# Side-chain replacements in a nanobody designed against Gem-associated protein 7

An isoleucine on a short loop between two strands was the most distinctive residue of this site on Caenorhabditis Gem-associated protein 7, with several side chains of the starting nanobody gathered around it. Every structure and every effect on binding described here was computed, and none was measured.

Target sequence: MSSSNEQEEQNRRAVLRARYLSFLQKAANKPATVEMCEKTKVTATIKAFQLSSDHVIVENLSTPIGVLDRAVLRSSDIVKINLENNNS

Starting nanobody: QVQLQESGGGLVQAGGSLRLSCAASGSTISNYNVGWYRQAPGKEREFVAAIQSSGSTKYRDSVKGRFTISRDNAKNTVYLQMNSLKPEDTAVYYCAAHPTSATYFHFYWGQGTQVTVSS

The two are predicted to dock like this:
């Protein structure tokens, strides 16, 4: 007997990963609001996502206390990413 | 890695002044953008003031002209001078910092210091 529950769960994870990768493609080179751990909100332009390390490469990272031209965000520190382009 | 320790909070009557200190250890504070946030009970933490490594400053509108942020690199310390205090300034004040240039971004927080302004 095949393990249909394991096959269905593996298929579900593949669908979620594909949707996540598609979102990352759409987010590239767009301004975004990134909610970080400890209620820190920043804005940045998403440039790349490194799948091997789960790092997000950003430019023009703006925080309430300063700006960085380029930075690496760890995915484990990110709670949510919102794209800011509401009126283009 | 930088560690931040706030001090200088307390109880003060309206119209009074306090100076908060944010002493840094483990790294040189001149390599960081540093700021102050505050959080009143039941409210979200909000930005108060910042000083960049360049010396450039920024303030929340409601504190402009009353609060002054400054840096003493020799003491590895950032200050918030708070004048003309109002009851609505009552909050826990947090020092925060992040590097001005880094491969890996991280936002560092102190544990906070209580400021209470009585009428």
């Amino acid at each position: 007997m095949s393990s249909s529950n394991e096959q269905e769960e593996q298929n579900r994870r593949a669908v979620l990963r594909a949707r996540y990768l598609s979102f990352l493609q759409k987010a590239a080179n767009k301004p975004a609001t990134v909610e970080m751990c400890e209620k820190t909100k920043v804005t940045a332009t998403i440039k790349a996502f490194q799948l091997s390390s789960d790092h997000v490469i950003v430019e023009n990272l703006s925080t309430p206390i300063g700006v960085l031209d380029r930075a690496v965000l760890r995915s484990s520190d990110i709670v949510k990413i919102n794209l800011e382009n509401n009126n283009s | 890695q930088v560690q931040l320790q706030e001090s200088g909070g307390g109880l003060v009557q309206a119209g009074g002044s306090l100076r908060l200190s944010c002493a840094a250890s483990g790294s040189t504070i001149s390599n960081y953008n540093v700021g102050w946030y505050r959080q009143a009970p039941g409210k979200e933490r909000e930005f108060v003031a910042a000083i960049q490594s360049s010396g450039s400053t920024k303030y929340r509108d409601s504190v402009k002209g009353r609060f002054t942020i400054s840096r003493d690199n020799a003491k590895n310390t950032v200050y918030l001078q708070m004048n003309s205090l109002k009851p609505e300034d009552t909050a826990v004040y947090y020092c925060a910092a992040h590097p001005t240039s880094a491969t890996y971004f991280h936002f560092y927080w102190g544990q906070g210091t209580q400021v209470t302004v009585s009428s």

Residues were numbered sequentially along each chain, without an antibody numbering scheme. The isoleucine was target Ile65, and it lay against binder Asn33 of CDR1, Ala50 of CDR2, His98 and Phe107 of CDR3, and the framework residues Tyr37 and Phe47. Further along the site, binder Thr103 and Phe105 formed backbone hydrogen bonds with target Val72, while the Phe105 ring rested on target Leu61, Thr63, Leu68 and Leu73. Binder Trp109 hydrogen-bonded to target Glu38. Each variant was made from the best binder up to that point, called the parent sequence.

Variant 1. Under proline 99 to isoleucine and phenylalanine 105 to aspartate, predicted affinity moved sharply downward. The variant could not be placed reliably on the target. In the parent, binder Pro99 had only grazed target Leu68, whereas Phe105 had covered a leucine-rich patch, where a carboxylate would probably be costly to bury. The parent sequence stayed.

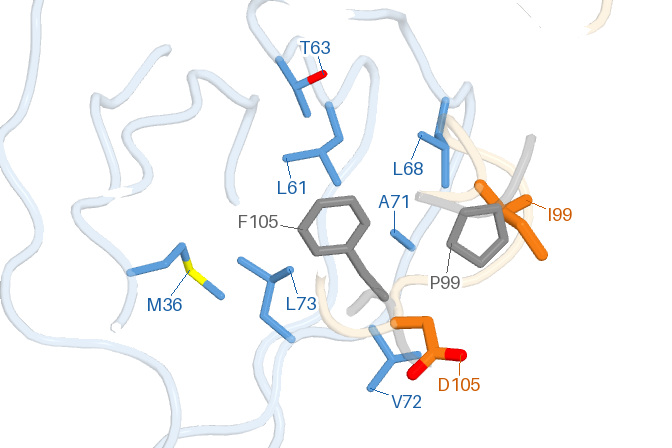
Phenylalanine 105 to aspartate and proline 99 to isoleucine, laid onto the parent's pose, with old side chains gray, new ones orange, and target residues including Leu61, Leu68 and Leu73 blue. The close-ups each come from a single predicted structure, whose polar contacts are dashed; some don't hold up in repeat predictions, and the text doesn't count them.

Variant 2. The variant with glycine 35 to arginine and phenylalanine 105 to proline was dropped, with far worse predicted binding. No dependable bound arrangement emerged. Proline lacks both the aromatic ring and the backbone NH of binder Phe105, which had paired with target Val72. Arginine may also have crowded target Ile65, which CDR1 Gly35 had just reached.

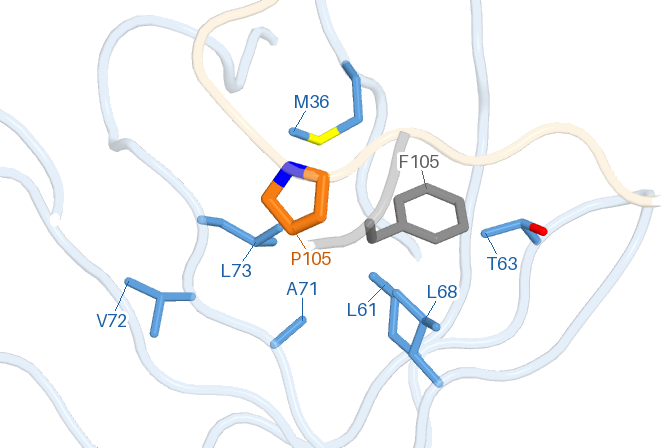
Phenylalanine 105 to proline, with target Leu61, Val72 and Leu73.

Variant 3. The variant with valine 34 to phenylalanine and alanine 96 to tryptophan lost predicted affinity and was set aside. Its position on the target was uncertain. Both original binder residues had made marginal contact with target Ile65, so large rings may have disturbed the surface receiving that loop, or the nanobody's own core.

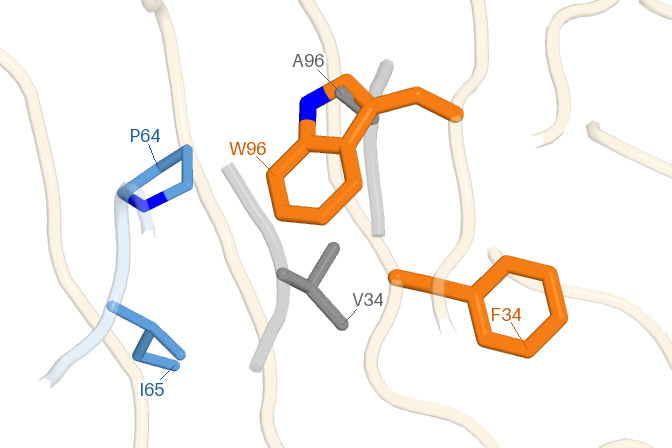
Alanine 96 to tryptophan and valine 34 to phenylalanine, with target Pro64 and Ile65.

Variant 4. Once tyrosine 104 to phenylalanine and histidine 106 to arginine were in the sequence, predicted affinity was higher, and both were carried forward. Binder Phe104 kept the contacts with target His55 and Val72 and added Arg74. Binder Ala102 and Phe105 reached target Arg70 and Val42, respectively, although binder His98 left target Leu68. Binder His106 had skimmed target Asp77, but Arg106 lay near the similarly charged target Arg74. Improved packing perhaps outweighed that repulsion.

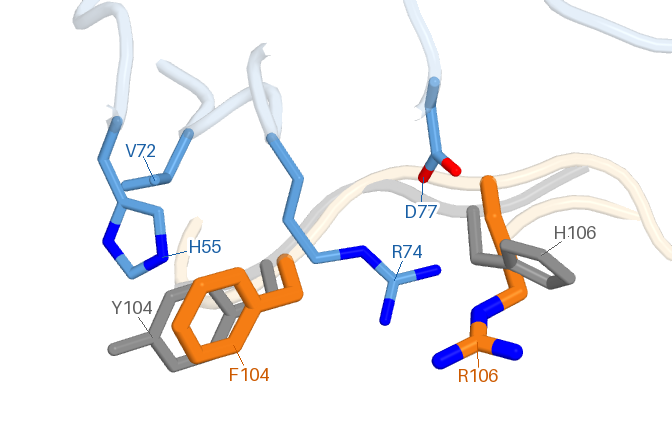
Tyrosine 104 to phenylalanine and histidine 106 to arginine, with target His55, Val72, Arg74 and Asp77.

Variant 5. With alanine 50 to valine, histidine 98 to tyrosine and threonine 100 to leucine, the modelled binder appeared to bind far less tightly. It found no convincing placement and was discarded. Binder Ala50 and His98 had both touched target Ile65, and His98 had hydrogen-bonded to target Thr63, so extra bulk there may not have fitted. Binder Thr100 had only brushed target Leu68.

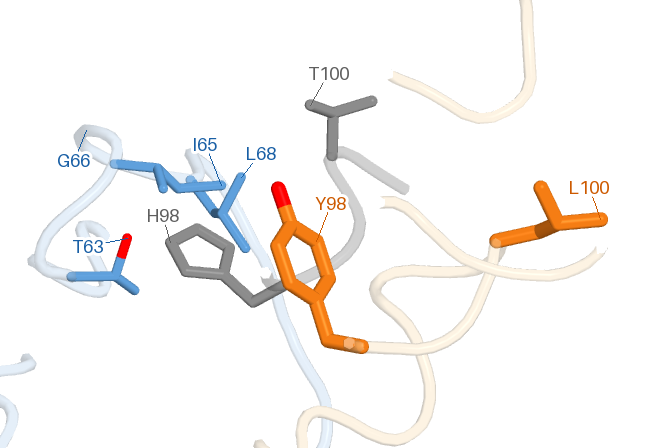
Histidine 98 to tyrosine and threonine 100 to leucine, with target Thr63, Ile65, Gly66 and Leu68.

Variant 6. Carrying phenylalanine 104 to arginine and arginine 106 to tyrosine, the binder was predicted to bind less readily. Binder Arg104 gave up target His55 and Val72 and lay against target Arg74, while binder Tyr106 made no lasting contact. Binder Trp109 also lost its hydrogen bond to target Glu38. Since the parent already held a positive charge near Arg74, lost contacts seemed a likelier explanation than repulsion alone. Neither replacement was kept.

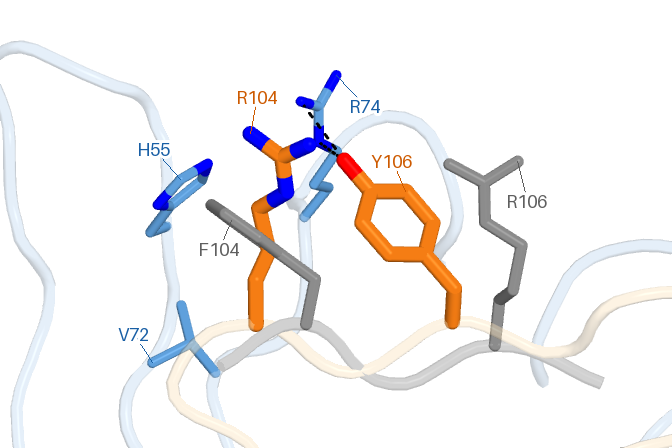
Phenylalanine 104 to arginine and arginine 106 to tyrosine, with target His55, Val72 and Arg74.

Variant 7. Under alanine 50 to methionine and threonine 100 to tryptophan, computed affinity fell steeply, and the parent sequence stood. The complex could not be modelled with confidence. Binder Ala50 had met target Ile65 with only a methyl group, and the result again suggested limited room. Both enlargements of Ala50, however, had come with a bulkier residue at position 100, near target Leu68.

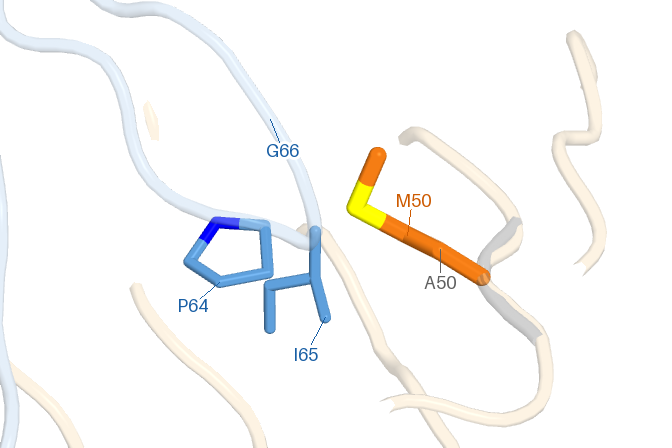
Alanine 50 to methionine, laid onto the parent's pose, with target Pro64, Ile65 and Gly66.

Variant 8. The variant with lysine 58 to arginine and histidine 98 to methionine was a keeper, predicted to bind better. In CDR2, Arg58 preserved the lysine's hydrogen bond to the backbone of target Pro64. Binder Met98 lost the histidine's hydrogen bond to target Thr63 but still lay along Thr63, Ile65 and Gly66, and reached Leu68. A flexible, nonpolar chain plausibly suited this surface. Binder Asn33 traded packing on target Ile65 for a hydrogen bond to its backbone, and binder Trp109 switched its hydrogen bond from target Glu38 to Thr40.

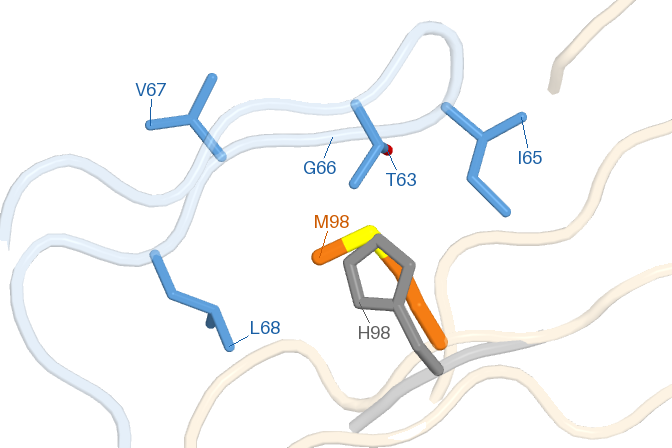
Histidine 98 to methionine, with target Thr63, Ile65, Gly66, Val67 and Leu68.

Variant 9. The variant with threonine 28 to serine and threonine 103 to proline kept about the predicted affinity of the parent sequence, which it did not displace. CDR1 position 28 had no persistent target contact with either residue. Binder Pro103 retained the backbone hydrogen bond with target Val72, presumably through its carbonyl, since proline has no NH to donate.

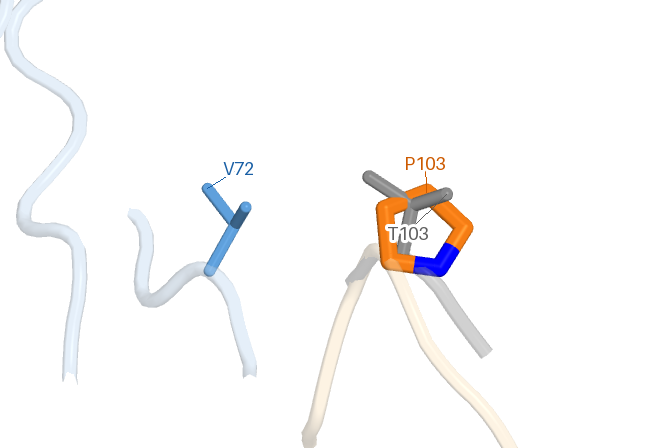
Threonine 103 to proline, with target Val72.

Variant 10. Once glutamine 52 to arginine, proline 99 to leucine and alanine 102 to serine were in place, computed affinity was higher, and all three entered the parent sequence. Binder positions 52 and 99 still only grazed target Ile65 and Leu68, respectively, and Ser102 lost a faint contact with target Arg70. Binder Phe105 withdrew from target Met36 and Leu68, and binder Arg45 approached the like-charged target Lys39. These contacts did not explain the gain.

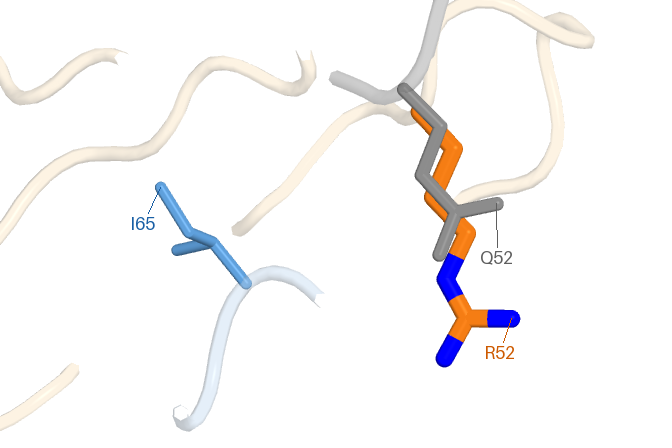
Glutamine 52 to arginine, with target Ile65.

Variant 11. With asparagine 33 to tyrosine and arginine 52 to methionine, the binder was predicted to hold the target far less tightly. It had no trustworthy bound position and was not retained. Binder Asn33 had hydrogen-bonded to the backbone of target Ile65, a geometry the much longer tyrosine probably could not reproduce. Binder Arg52 had been peripheral, but its replacement could also have contributed.

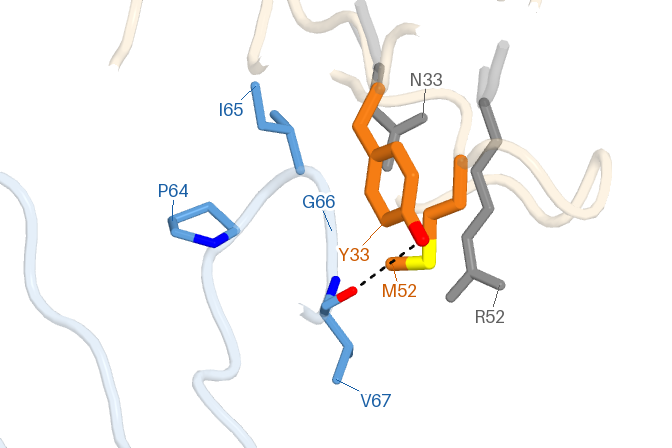
Asparagine 33 to tyrosine and arginine 52 to methionine, with target Pro64 through Val67.

Variant 12. Given alanine 96 to arginine and phenylalanine 105 to tyrosine, the binder was expected to bind far less readily, and both replacements were dropped. No reliable complex was obtained. The binder's Phe105 ring had sat among target Thr40, Val42, Leu61, Thr63 and Leu73, where an added hydroxyl may have lacked room. A long, charged side chain beside target Ile65 was an equally plausible obstacle.

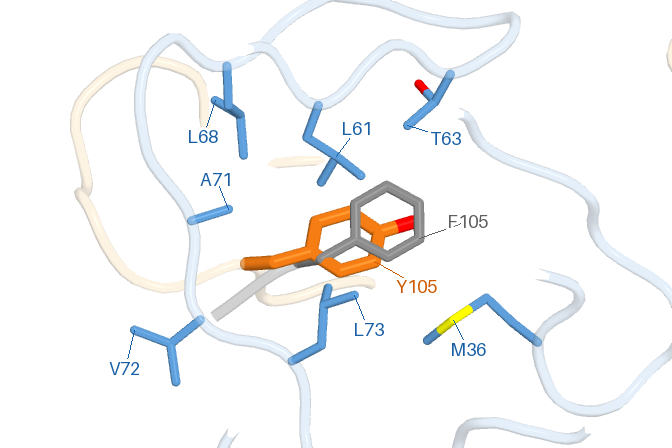
Phenylalanine 105 to tyrosine, with target Leu61, Thr63 and Leu73.

Variant 13. Under arginine 52 to isoleucine, phenylalanine 104 to glutamine and phenylalanine 107 to histidine, predicted affinity dropped a long way. Binder Gln104 scarcely reached target His55 and Val72, and His107 kept target Thr63 and Ile65 but lost Thr40, as did the hydrogen bond from binder Trp109. Position 52 remained marginal. Binder Phe105 regained target Met36 and Leu68, apparently too little to offset exchanging hydrophobic rings for polar groups. The parent sequence remained.

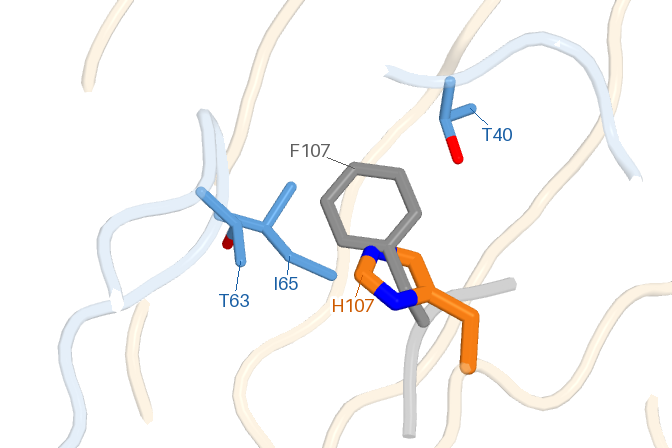
Phenylalanine 107 to histidine, with target Thr40, Thr63 and Ile65.

Variant 14. The variant with methionine 98 to histidine and phenylalanine 104 to tyrosine was dropped, with worse predicted binding. Both replacements restored starting residues. Binder His98 recovered its hydrogen bond to target Thr63 but lost Val67, binder Tyr104 lost target Arg74, and binder Asn33 no longer bonded to the target backbone. The recovered hydrogen bond seemingly did not repay these losses.

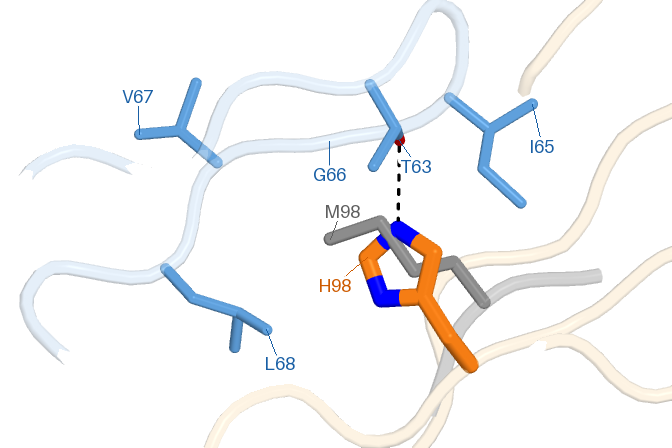
Methionine 98 to histidine, with target Thr63, Ile65, Val67 and Leu68.

Variant 15. The variant with alanine 97 to leucine and phenylalanine 104 to tyrosine lost a great deal of predicted affinity and was discarded. Its placement was unresolved. Binder Ala97 had lightly touched target Ile65, while Phe104 had rested on target His55, Val72 and Arg74. Earlier designs had docked with Tyr104, so crowding by leucine was a reasonable suspicion, though it was never tested alone.

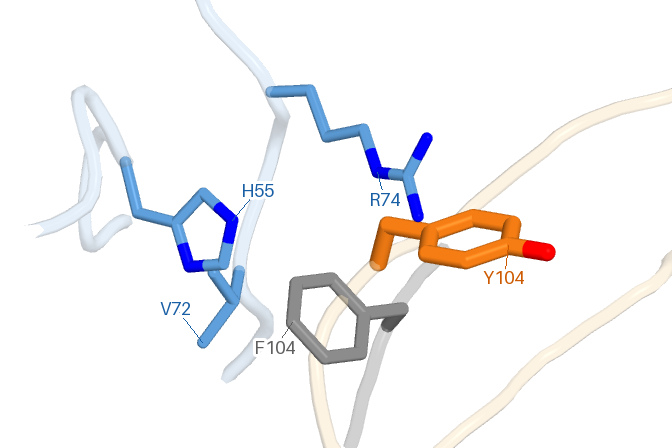
Phenylalanine 104 to tyrosine, with target His55, Val72 and Arg74.

Variant 16. Once leucine 99 to alanine, threonine 100 to valine and phenylalanine 105 to methionine were introduced, modelled affinity was lower, leaving the parent sequence unchanged. Binder positions 99 and 100 still skimmed target Leu68. Binder Met105 kept the backbone pairing and touched target Leu61, Leu68 and Leu73, but missed Thr40, Val42 and Thr63, suggesting that it filled the patch less fully than a ring. Binder Asn33 and Trp109 also lost hydrogen bonds to the target backbone.

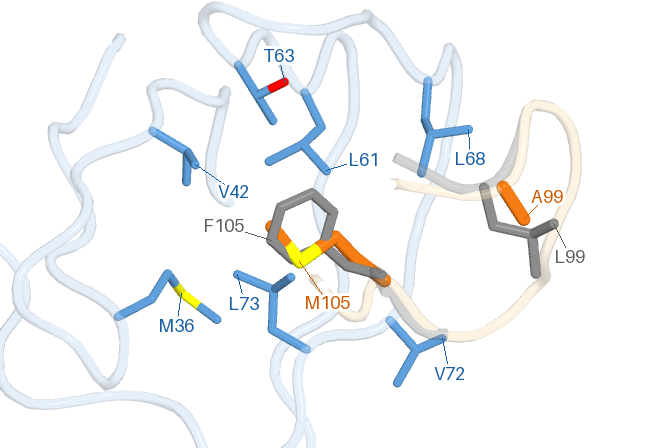
Phenylalanine 105 to methionine and leucine 99 to alanine, with target Val42, Leu61, Leu68 and Leu73.

Variant 17. With alanine 96 to tryptophan and methionine 98 to lysine, the modelled binder appeared to bind much less tightly and was set aside. It took up no well-defined position. Binder Met98 had covered target Thr63 and Ile65 through Leu68, a stretch with no acidic side chain to balance lysine. Tryptophan may again have been too large beside target Ile65.

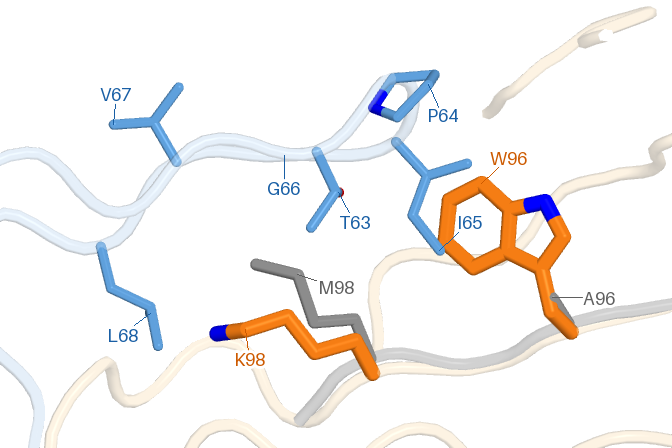
Methionine 98 to lysine and alanine 96 to tryptophan, laid onto the parent's pose, with target Thr63 through Leu68.

Variant 18. Carrying serine 101 to glycine and threonine 103 to proline, the binder was predicted to bind more readily, and both replacements were kept. Binder position 101 had no consistent target contact before or after. Binder Pro103 lost the threonine's packing against target Val72 but kept the backbone hydrogen bond, and Phe105 regained target Met36. Because the same proline had brought no gain in variant 9, its effect may have depended on its neighbors, with glycine perhaps easing the CDR3 turn.

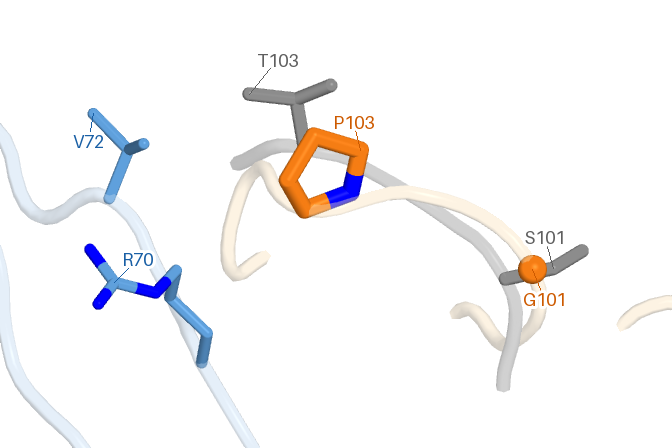
Threonine 103 to proline and serine 101 to glycine, with target Arg70 and Val72.

Variant 18 was the best design overall, predicted to bind far better than the starting nanobody, although its interface was modelled with only moderate confidence. It carried Arg52, Arg58, Met98, Leu99, Gly101, Ser102, Pro103, Phe104 and Arg106.

Final sequence: QVQLQESGGGLVQAGGSLRLSCAASGSTISNYNVGWYRQAPGKEREFVAAIRSSGSTRYRDSVKGRFTISRDNAKNTVYLQMNSLKPEDTAVYYCAAMLTGSPFFRFYWGQGTQVTVSS

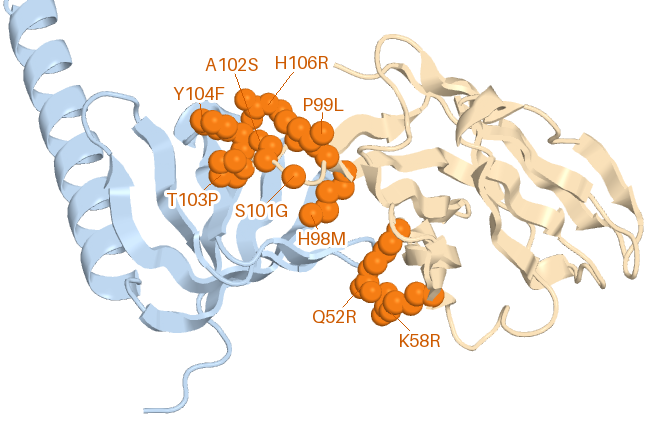
The whole final complex, with the target pale blue, the binder pale orange and the side chains that differed from the start as orange spheres.

The predictions favored a binder that enclosed the target's Pro64 and Ile65 loop with Tyr37, Phe47 and Phe107, a small Ala50 and a flexible, nonpolar Met98, while Asn33 and Arg58 hydrogen-bonded to the loop's backbone. Along the strands, they favored CDR3 backbone pairing with target Val72, phenylalanine at binder position 104 against that valine, and phenylalanine at 105 in the hydrophobic patch around target Leu61 and Leu73. Binder Trp109 added hydrogen bonds to target Glu38 and Thr40.

The predictions disfavored variants that enlarged binder positions 33 to 35, 50, 96 or 97, put a charge at 98 or 104, made 104 or 107 more polar, or replaced Phe105 with any residue tried. Because replacements always came in groups, these preferences remained inferences. Together they favored small residues close around the target's isoleucine and nonpolar side chains on the surface beside it.